# Lab notebook: a nanobody against a DUF1327 domain-containing protein

## The chemical problem

The target is a DUF1327 domain-containing protein from Escherichia, perhaps only one domain of it. The site joins two surfaces. A strand, Leu34 to Asp40, offers backbone hydrogen bonds along with Thr36 and the positively charged Arg38. Beside it, a helix presents greasy Leu63, Ile67 and Leu71 next to polar Gln66 and acidic Asp70. A binder must therefore pair with a strand edge, cover a nonpolar patch and answer charges of both signs.

Target: MKKYDMTVKSLNLENENVGAVLVVCSSQTPSIPLFTIRIDIERQEDVNLSFYELLALKKAATLIQQIADDLAVTA

Starting nanobody: QVQLVESGGGSAQPGGSLRLSCAVSGSPYKVYRMGWFRQAPGKQRELVARIIRRGGATNYADSVKGRFTISRDNGWNTVYLQSNSLKPEDSAVYYCNVLLIDSPSSDIEDYWGQGTQVTVSS

Predicted structure:
Amino acid sequence: MKKYDMTVKSLNLENENVGAVLVVCSSQTPSIPLFTIRIDIERQEDVNLSFYELLALKKAATLIQQIADDLAVTA
Amino acid sequence: QVQLVESGGGSAQPGGSLRLSCAVSGSPYKVYRMGWFRQAPGKQRELVARIIRRGGATNYADSVKGRFTISRDNGWNTVYLQSNSLKPEDSAVYYCNVLLIDSPSSDIEDYWGQGTQVTVSS
């Protein structure tokens, strides 16, 4: 059973990039955001919004893992 | 409006040096991490160097260790890459990457520069 949800809140299409905002919530209190993540995604030809949503989720998860790894080393 | 302005790219001879700069402005958040990535034609973007504000830890790609040095100003508004003993395989577009985290909200923002070309003649 998952305890947290991460969802794409918005995709802002710009000339060269897509700005994605993701929200992390507890599954038990989904209306109360814990934090947000904003990332840049390279704009690509011939892809739909579902592609960007999936890529945003993968990139955000990777970023969170990198931060956690950084803290474990310096702690 | 966060803005990243990269400079310092260009052409060099083998064994030469270049200093890349990336100035970060327009952010109310604190810089957590700054870094440089590069991408050569037909290759995936790869980490070159990064520096973490907490503790000042640095990480380098094996291919640049001992030749490249990442640094920043005291205010963490500009990150530098001193690239010495340049080789033709260092030719690529170099991208600045900045990770910002807002304390106390813990909101996370990750930004990329538009890239600057480095060309080392063979």
């Amino acid at each position: 059973m998952k305890k947290y949800d991460m969802t794409v809140k918005s995709l802002n299409l710009e000339n060269e990039n897509v700005g994605a905002v993701l929200v992390v919530c507890s599954s038990q209190t989904p209306s109360i955001p814990l934090f947000t993540i904003r990332i840049d995604i390279e704009r690509q030809e011939d892809v739909n919004l579902s592609f960007y949503e999936l890529l945003a989720l993968k990139k955000a998860a990777t970023l969170i893992q990198q931060i956690a790894d950084d803290l474990a080393v310096t702690a | 409006q966060v803005q990243l302005v990269e400079s310092g790219g260009g052409s060099a001879q083998p064994g030469g040096s270049l200093r890349l700069s990336c100035a970060v402005s327009g952010s109310p958040y604190k810089v957590y991490r700054m870094g440089w990535f590069r991408q050569a034609p037909g290759k995936q973007r790869e980490l070159v160097a990064r520096i973490i504000r907490r503790g000042g830890a640095t990480n380098y790609a094996d291919s640049v260790k001992g030749r490249f040095t990442i640094s920043r100003d005291n205010g963490w508004n500009t990150v530098y890459l001193q690239s010495n003993s340049l080789k033709p395989e260092d030719s690529a577009v170099y991208y600045c990457n900045v990770l910002l985290i807002d304390s106390p909200s813990s909101d996370i923002e990750d930004y990329w520069g538009q890239g600057t070309q480095v060309t080392v003649s063979s």

Residues are numbered sequentially along each chain, not by an antibody scheme. Every structure and outcome below is a prediction model's view of the interface, not a laboratory measurement.

In the starting nanobody, CDR3 runs along the strand: Asp107, Ile108 and Asp110 hydrogen bond there, while Glu109 and Tyr111 lie against target Arg38. Leu99, also in CDR3, covers target Leu63 and Ile67. From CDR1, Arg33 forms a salt bridge with target Asp70 and Tyr32 touches Ile67. Ile52 in CDR2 also contacts Asp70.

## p.Ile52Arg/p.Asp107Ser/p.Glu109Asp

This candidate changes one CDR2 residue and two in CDR3, and comes out far behind the parent sequence in the prediction. Ile52 had rested on target Asp70, Asp107 had hydrogen bonded with Thr36, and Glu109 had lain along Arg38. The model no longer places the binder with confidence, so no new contacts can be read. Shortening both acidic side chains may weaken the hold on the strand, but the substitutions are not separated. The parent sequence stays.

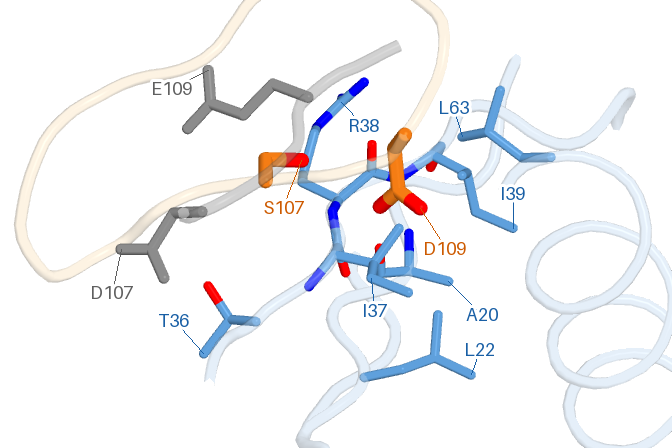
Close-up of p.Asp107Ser and p.Glu109Asp laid onto the earlier pose, with old side chains gray, new ones orange and target residues, including Thr36 and Arg38, blue. Only one of the repeated predictions is pictured each time, with dashes for its possible hydrogen bonds; the discussion ignores those that don't recur across predictions.

## p.Tyr32His/p.Ser106Pro/p.Asp110Glu

With one CDR1 and two CDR3 substitutions, this candidate is predicted to bind better and becomes the parent sequence. Tyr32 had touched target Ile67; His32 instead hydrogen bonds with Asp70 and contacts Leu71. Ser106 had only grazed Phe35 and Thr36, whereas Pro106 sits against Thr36 and Arg38. Glu110 keeps its backbone hydrogen bonds to Arg38 but loses the one to Asp40. A polar, potentially charged ring beside an aspartate is plausibly helpful, though the gain belongs to the trio.

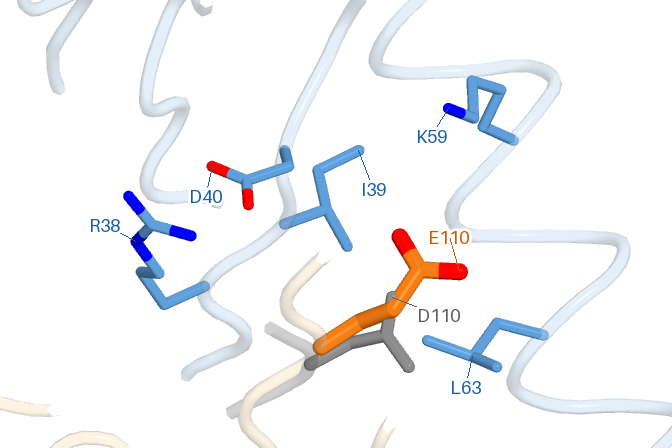
Close-up of p.Asp110Glu, with target residues Arg38, Ile39, Asp40, Lys59 and Leu63.

## p.Ile101Asn/p.Tyr111Gly

Both substitutions fall in CDR3, and the modelled interaction gets much weaker. In the parent sequence Ile101 lightly brushes target Ile67 and Tyr111 lies against Arg38. The candidate yields no trustworthy placement. Asparagine is a poorer partner for a greasy residue, and glycine has no side chain to offer Arg38; either could contribute. Neither is carried forward.

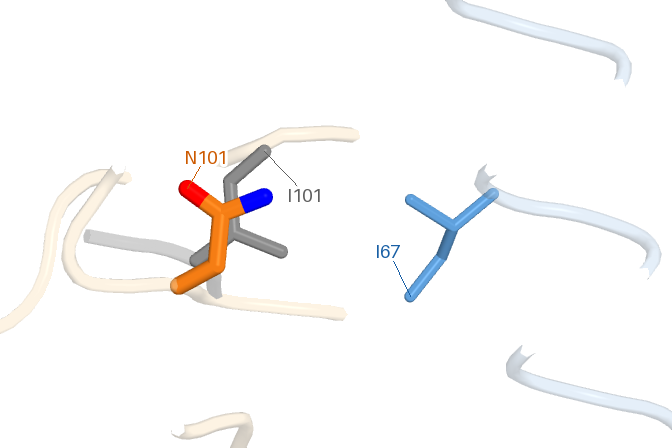
Close-up of p.Ile101Asn laid onto the earlier pose, with target residue Ile67.

## p.Ala57Arg

This single CDR2 substitution is predicted to stabilize the complex, and Arg57 enters the parent sequence. Ala57 made no lasting contact with the target. Arg57 reaches Val73, just beyond the helix residues at the center of the site. The likely reason is reach: a long side chain can touch a surface that alanine cannot. Because nothing else changes, the gain belongs to this substitution.

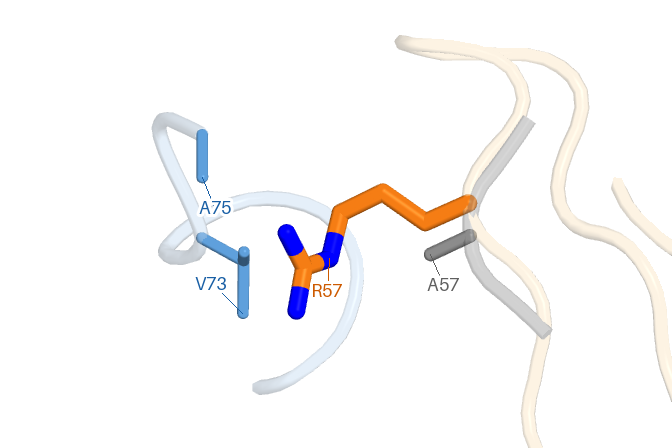
Close-up of p.Ala57Arg, with target residues Val73 and Ala75.

## p.His32Ile/p.Ile52Arg/p.Glu110Gln

Here one substitution falls in each CDR, and the candidate is much less likely to bind, by the model. His32 had hydrogen bonded with target Asp70, Ile52 had rested on that same residue, and Glu110 had held Arg38 through its backbone while touching Ile39. All of this becomes unreadable. Isoleucine cannot replace histidine's hydrogen bond, which may matter, but the loss cannot be divided among the three. The parent sequence is unchanged.

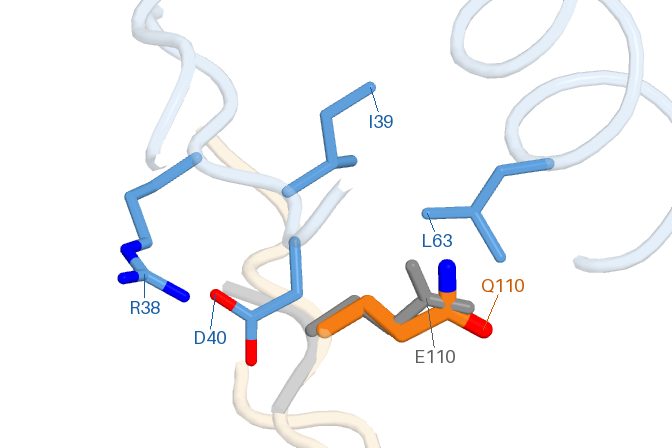
Close-up of p.Glu110Gln laid onto the earlier pose, with target residues Arg38, Ile39, Asp40 and Leu63.

## p.Asp107Val

Changed alone, this CDR3 position gives a candidate that is predicted to bind worse, though the binder is still placed. The side chain of Asp107 had hydrogen bonded with both the backbone and the side chain of target Thr36; Val107 merely skims that residue. Pro106 gains a backbone hydrogen bond with Thr36, while Arg54 loses its hydrogen bond to the backbone of Leu71. Valine's inability to hydrogen bond through its side chain probably costs something in this background. Asp107 stays.

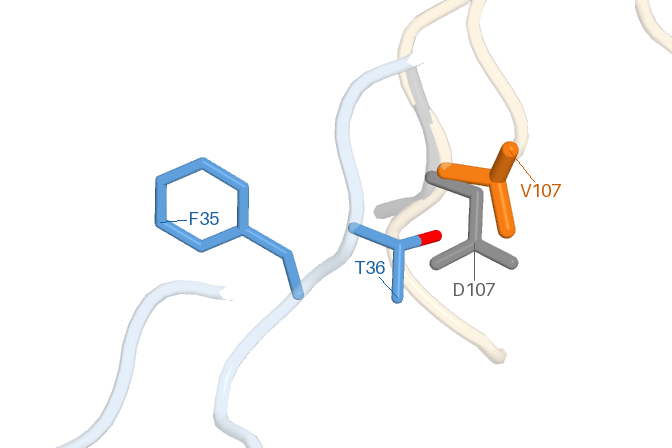
Close-up of p.Asp107Val, with target residues Phe35 and Thr36.

## p.Tyr29Asp/p.Leu99Val

Pairing a CDR1 substitution with one in CDR3 is predicted to destabilize the complex severely. Tyr29 had no steady target contact, whereas Leu99 covered target Leu63 and Ile67. The new pose is too uncertain to interpret. Valine is smaller than leucine and may fill that greasy patch less well here, but this candidate cannot separate the two changes. Both are set aside.

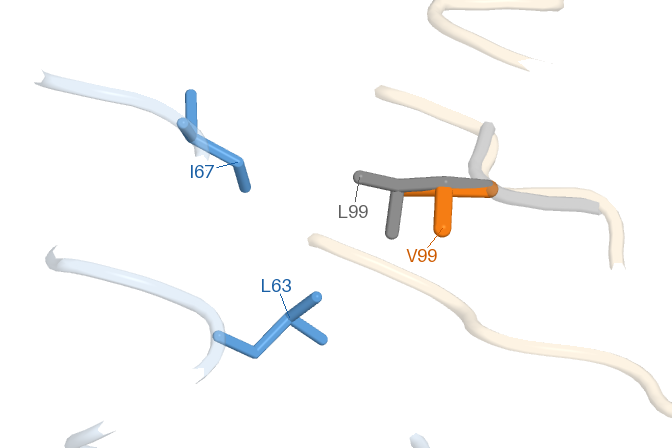
Close-up of p.Leu99Val laid onto the earlier pose, with target residues Leu63 and Ile67.

## p.His32Tyr/p.Arg57Lys/p.Glu109Asp/p.Glu110Thr

This four-part candidate, spread over all three CDRs, falls far behind the parent sequence in the prediction. It removes His32 from target Asp70 and Leu71, Arg57 from Val73, Glu109 from Arg38, and Glu110 from Arg38 and Ile39. No dependable arrangement replaces them. Tyr32 and Asp109 were both tolerated in other company or in part: tyrosine occupied position 32 at the start. The contacts do not reveal which change does the damage, and none is kept.

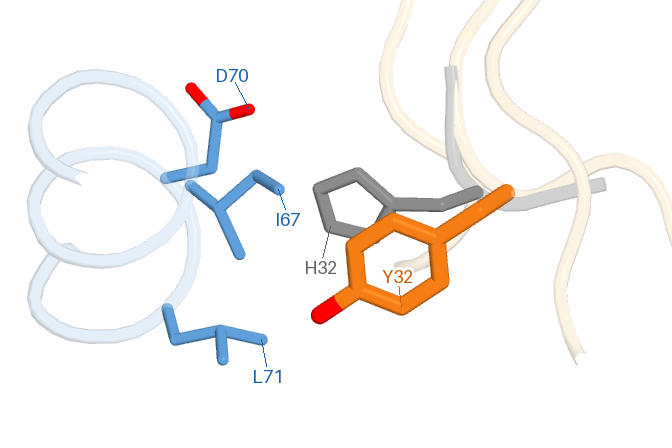
Close-up of p.His32Tyr laid onto the earlier pose, with target residues Ile67, Asp70 and Leu71.

## p.Leu99Val

On its own, this CDR3 substitution makes the modelled interaction much weaker. Leu99 had covered target Leu63 and Ile67, and with Val99 the model cannot settle the binder on the site. The two side chains are equally nonpolar, so size is the obvious difference: valine may leave this version of the interface underfilled. Leu99 remains in the parent sequence.

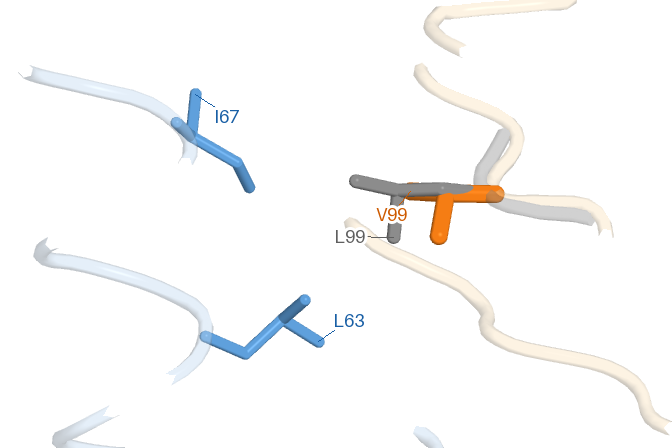
Close-up of p.Leu99Val laid onto the earlier pose, viewed with target residues Leu63 and Ile67.

## p.His32Asn/p.Arg50Tyr/p.Arg54Pro/p.Leu99Thr

With substitutions in every CDR, this candidate is predicted to bind far worse. His32 and Arg54 had contacted the end of the target helix, the first at Asp70 and Leu71, the second through a side-chain hydrogen bond to the Leu71 backbone. Leu99 had covered Leu63 and Ile67; Arg50 had no steady contact. The resulting placement is unreliable. Two positive charges disappear near an acidic residue, a plausible but unisolated cost. The parent sequence stands.

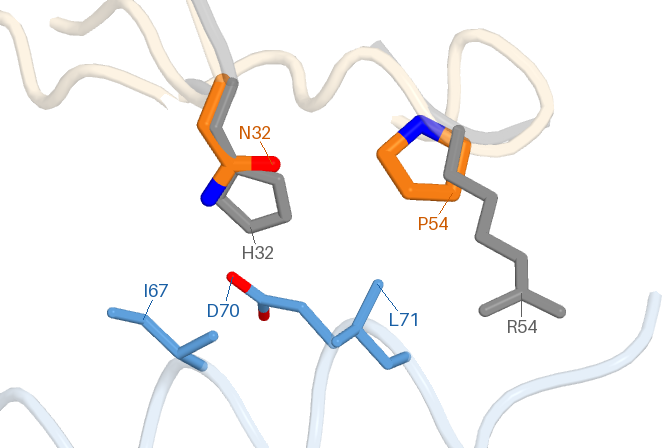
Close-up of p.His32Asn and p.Arg54Pro laid onto the earlier pose, with target residues Ile67, Asp70 and Leu71.

## p.Pro28Val/p.Leu99Val

A CDR1 change joins valine at position 99, and the candidate is much less likely to bind, by the model. Pro28 had no lasting target contact, while Leu99 sat over target Leu63 and Ile67. Again the interface cannot be resolved. Since Val99 alone gives a similarly large loss on this parent sequence, it is probably enough to account for the result; the effect of Val28 remains unknown. Neither is adopted.

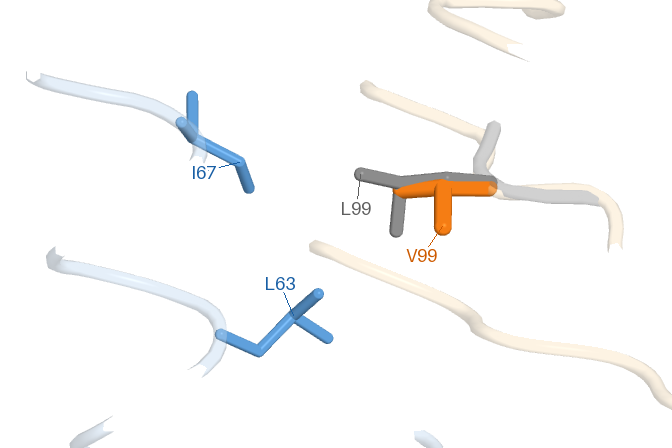
Close-up of p.Leu99Val from the pair with p.Pro28Val, laid onto the earlier pose, with target residues Leu63 and Ile67.

## p.Arg54Asn/p.Leu99Met

One CDR2 and one CDR3 substitution leave this candidate far behind in the prediction. Arg54 had hydrogen bonded through its side chain to the backbone of target Leu71, and Leu99 had covered Leu63 and Ile67. No pose is clear enough to show what replaces them. Asparagine is shorter than arginine and may fall short of Leu71, but methionine's part is not separated. Arg54 and Leu99 are retained.

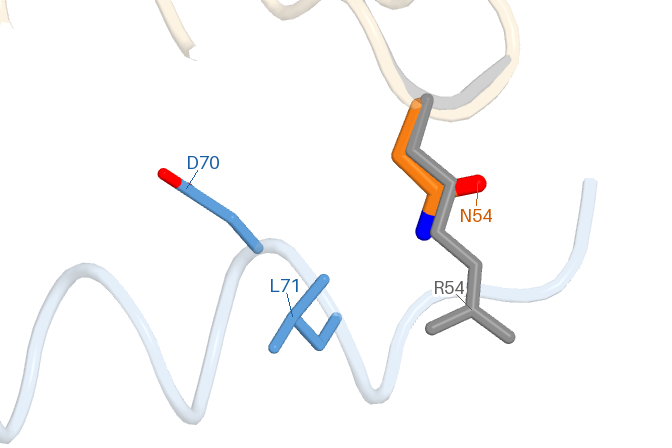
Close-up of p.Arg54Asn laid onto the earlier pose, with target residues Asp70 and Leu71.

## p.Ile108Gln

This lone CDR3 substitution is predicted to destabilize the complex by a wide margin. Ile108 is buried against target Phe35, Ile37 and Ile67, and its backbone hydrogen bonds with Thr36 and Arg38. With Gln108 the model loses its grip on the binding mode. A polar side chain is a poor match for such greasy neighbors, which likely explains the loss. Ile108 stays.

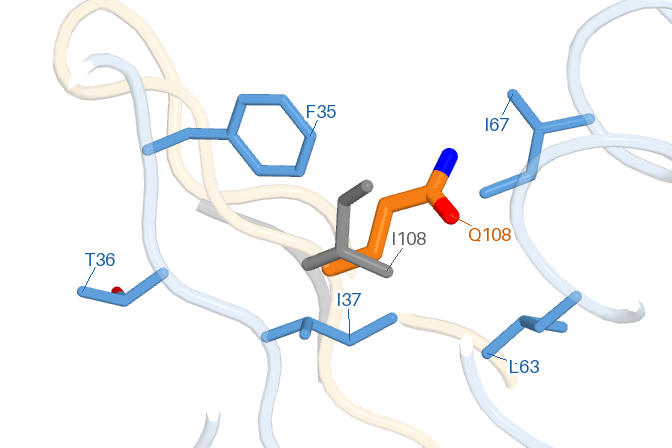
Close-up of p.Ile108Gln laid onto the earlier pose, with target residues Phe35, Thr36, Ile37, Leu63 and Ile67.

## p.Asp107Tyr/p.Ile108Arg/p.Glu109Asp/p.Tyr111Trp

All four substitutions lie in CDR3, and the modelled interaction becomes far weaker. Asp107 had hydrogen bonded with target Thr36, Ile108 had covered the nonpolar patch, and Glu109 and Tyr111 had rested on Arg38. None of these contacts can be traced afterward. A charged arginine in Ile108's greasy surroundings is a likely burden, although the others may add to it. The parent sequence is kept.

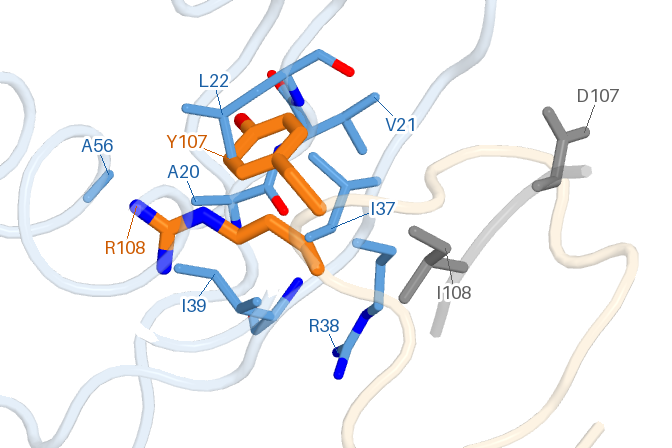
Close-up of p.Ile108Arg and p.Asp107Tyr laid onto the earlier pose, with target residues including Leu22, Ile37, Arg38 and Ile39.

## p.His32Tyr/p.Glu110Asp

These substitutions restore the starting residues in CDR1 and CDR3, yet the candidate is predicted to bind much worse than the parent sequence. His32 had paired with target Asp70 and touched Leu71; Glu110 had held Arg38 through its backbone and contacted Ile39. The binder now lacks a confident position. Since both residues were accommodated in the starting nanobody, the contacts do not explain so large a drop. His32 and Glu110 remain.

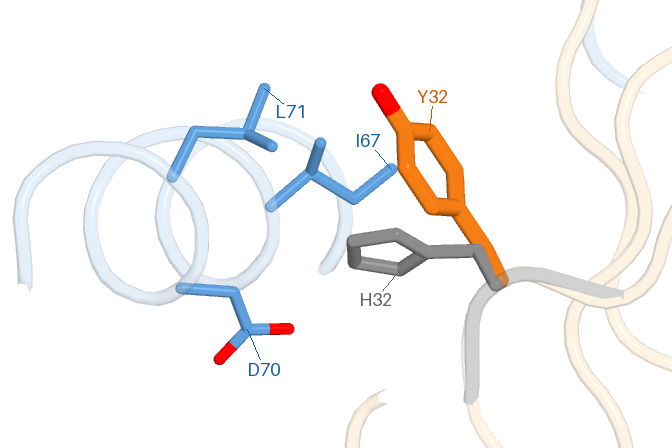
Close-up of p.His32Tyr, from the pair with p.Glu110Asp, laid onto the earlier pose, with target residues Ile67, Asp70 and Leu71.

## p.Arg33Ser/p.Leu99Val

Combining a CDR1 and a CDR3 substitution brings this candidate out ahead in the prediction, and it becomes the parent sequence. Arg33 had bonded with target Gln66 and Asp70; Ser33 makes no steady contact. Val99 still covers Leu63 and Ile67. Arg50 now contacts Gln66 and forms the salt bridge with Asp70, His32 adds Ile67, and Arg54 loses its hydrogen bond to Leu71. Arg50 apparently takes over the charge pairing. Val99 alone failed on this same parent sequence, so its value here depends on Ser33, which is untested alone.

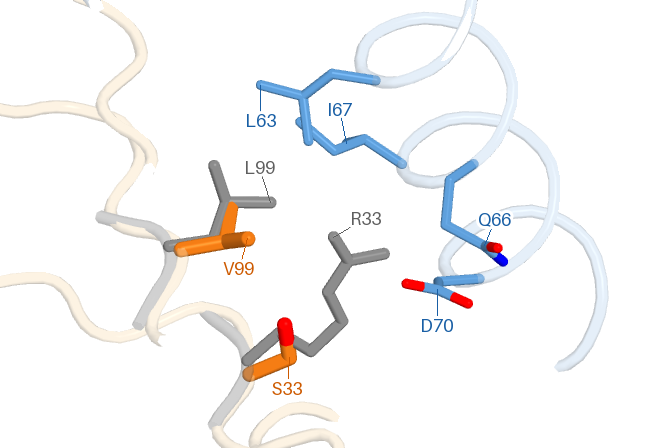
Close-up of p.Leu99Val and p.Arg33Ser, with target residues Leu63, Gln66, Ile67 and Asp70.

## p.Tyr29Asp/p.Pro104Gly/p.Ser105Arg/p.Asp107Val

One CDR1 and three CDR3 substitutions give a candidate that is more likely to bind, by the model, and all four are carried forward. Residues 29 and 104 lack steady target contacts before and after, and Arg105 loses Ser105's faint touch on Thr36. Val107 gives up Asp107's hydrogen bonds but still rests on Thr36. Elsewhere, Pro106 gains a backbone hydrogen bond with Thr36, Ile101 reaches Ile67 and Glu109 meets Arg38, while Ile108 leaves Ile37 and Glu110 loses a backbone bond to Asp40. This mixed exchange does not fully explain the gain, which belongs to the group.

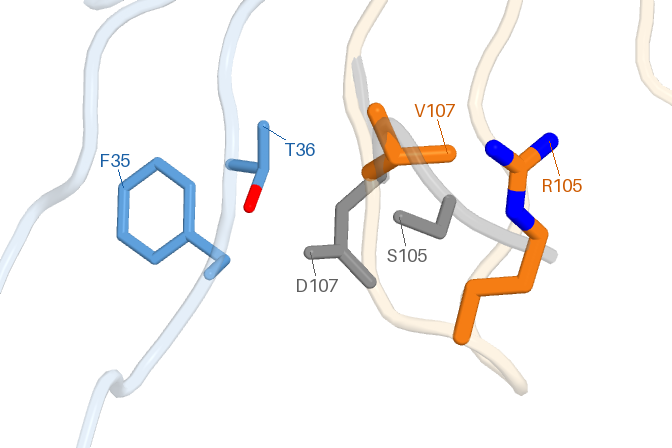
Close-up of p.Asp107Val and p.Ser105Arg, with target residues Phe35 and Thr36.

## p.Arg50Tyr/p.Tyr111Leu

Substituting one residue in CDR2 and one in CDR3 leaves the candidate predicted to bind far worse. Arg50 had formed a salt bridge with target Asp70 and touched Gln66; Tyr111 had lain against Arg38. The model offers no firm replacement for either. Tyrosine lacks arginine's positive charge, so losing the salt bridge is a probable cost, with Leu111's share unknown. Arg50 and Tyr111 stay in the parent sequence.

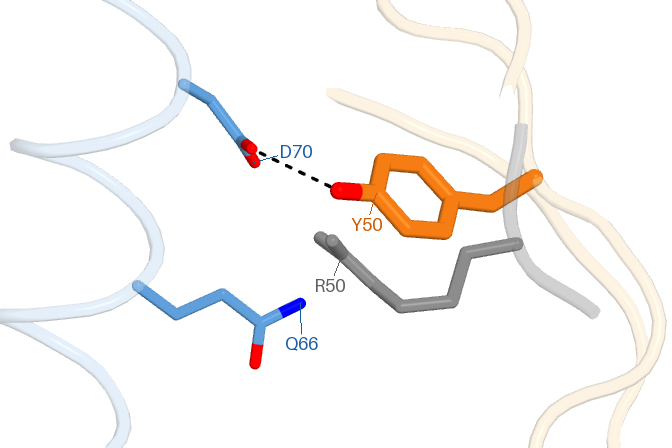
Close-up of p.Arg50Tyr, with target residues Gln66 and Asp70.

## p.Arg50His/p.Glu109Trp/p.Glu110Ser/p.Tyr111Leu

This candidate, altered once in CDR2 and at three neighboring CDR3 positions, comes out behind in the prediction, though its pose survives. His50 hydrogen bonds with target Asp70 but loses the salt bridge and Gln66. Trp109 still covers Arg38, and Ser110 keeps part of its backbone bonding there. Leu111 loses Arg38, Trp112 loses its backbone bond to Asp40, and Val107 gains Arg38. Removing acidic side chains near a positive residue may contribute, but the group hides individual effects. The parent sequence is unchanged.

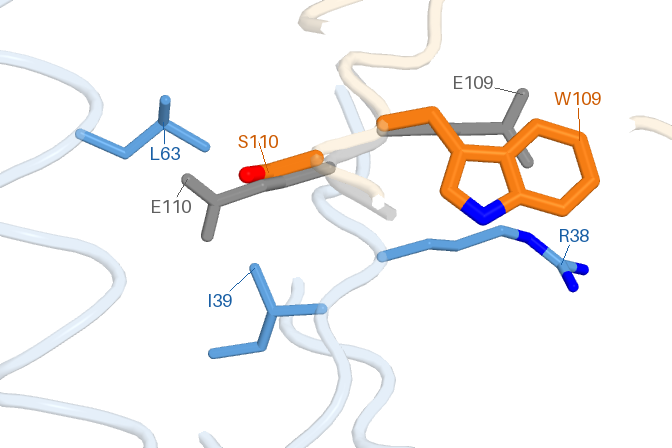
Close-up of p.Glu110Ser and p.Glu109Trp, with target residues Arg38, Ile39 and Leu63.

## The best design

The best design is the one carrying the Asp29, Gly104, Arg105 and Val107 group on top of the earlier accepted substitutions. It is predicted to bind far better than the starting nanobody.

Best nanobody: QVQLVESGGGSAQPGGSLRLSCAVSGSPDKVHSMGWFRQAPGKQRELVARIIRRGGRTNYADSVKGRFTISRDNGWNTVYLQSNSLKPEDSAVYYCNVVLIDSGRPVIEEYWGQGTQVTVSS

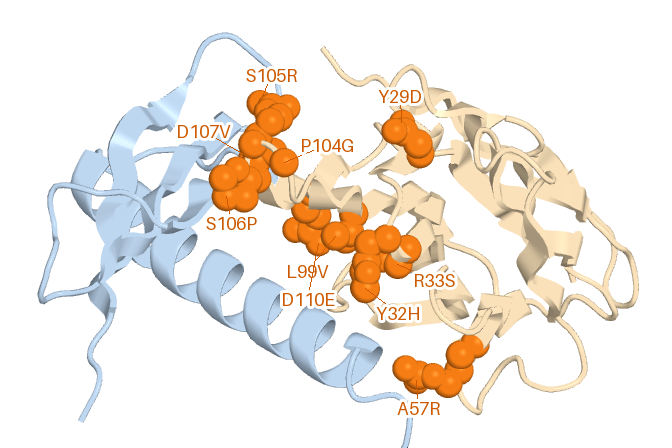
The whole complex, with the target pale blue, the binder pale orange and side chains that differ from the start shown as orange spheres.

## What this target wants from a binder

The predictions favor a nonpolar CDR3 core. Binder Ile108 is the clearest case: glutamine alone brings a large loss, and arginine fails in a group. Position 99 also needs a nonpolar side chain, but its size depends on context: leucine serves beside Arg33, while valine succeeds only in the candidate that also has Ser33.

Near target Asp70, the predictions favor a positive charge, supplied first by Arg33 and later by Arg50. His32 adds a polar ring, though tyrosine also worked at the start. Charge is not welcome everywhere: both groups placing arginine at position 52 fare badly, so Ile52 is the safer choice. Arg57 is a clean gain, and in the best design its side chain hydrogen bonds to the backbone of Asp70.

Along the strand, backbone pairing from residues 106, 108 and 110 deserves protection. Glu109, Glu110 and Tyr111 surround target Arg38, and every group replacing any of them after Glu110 arrives loses ground, although no single change there is isolated. Position 107 depends on its neighbors: valine hurts alone in one background yet belongs to a winning group in another.

The main things to avoid are polar or charged side chains at position 108, loss of the positive charge facing Asp70, and judging a substitution apart from its background.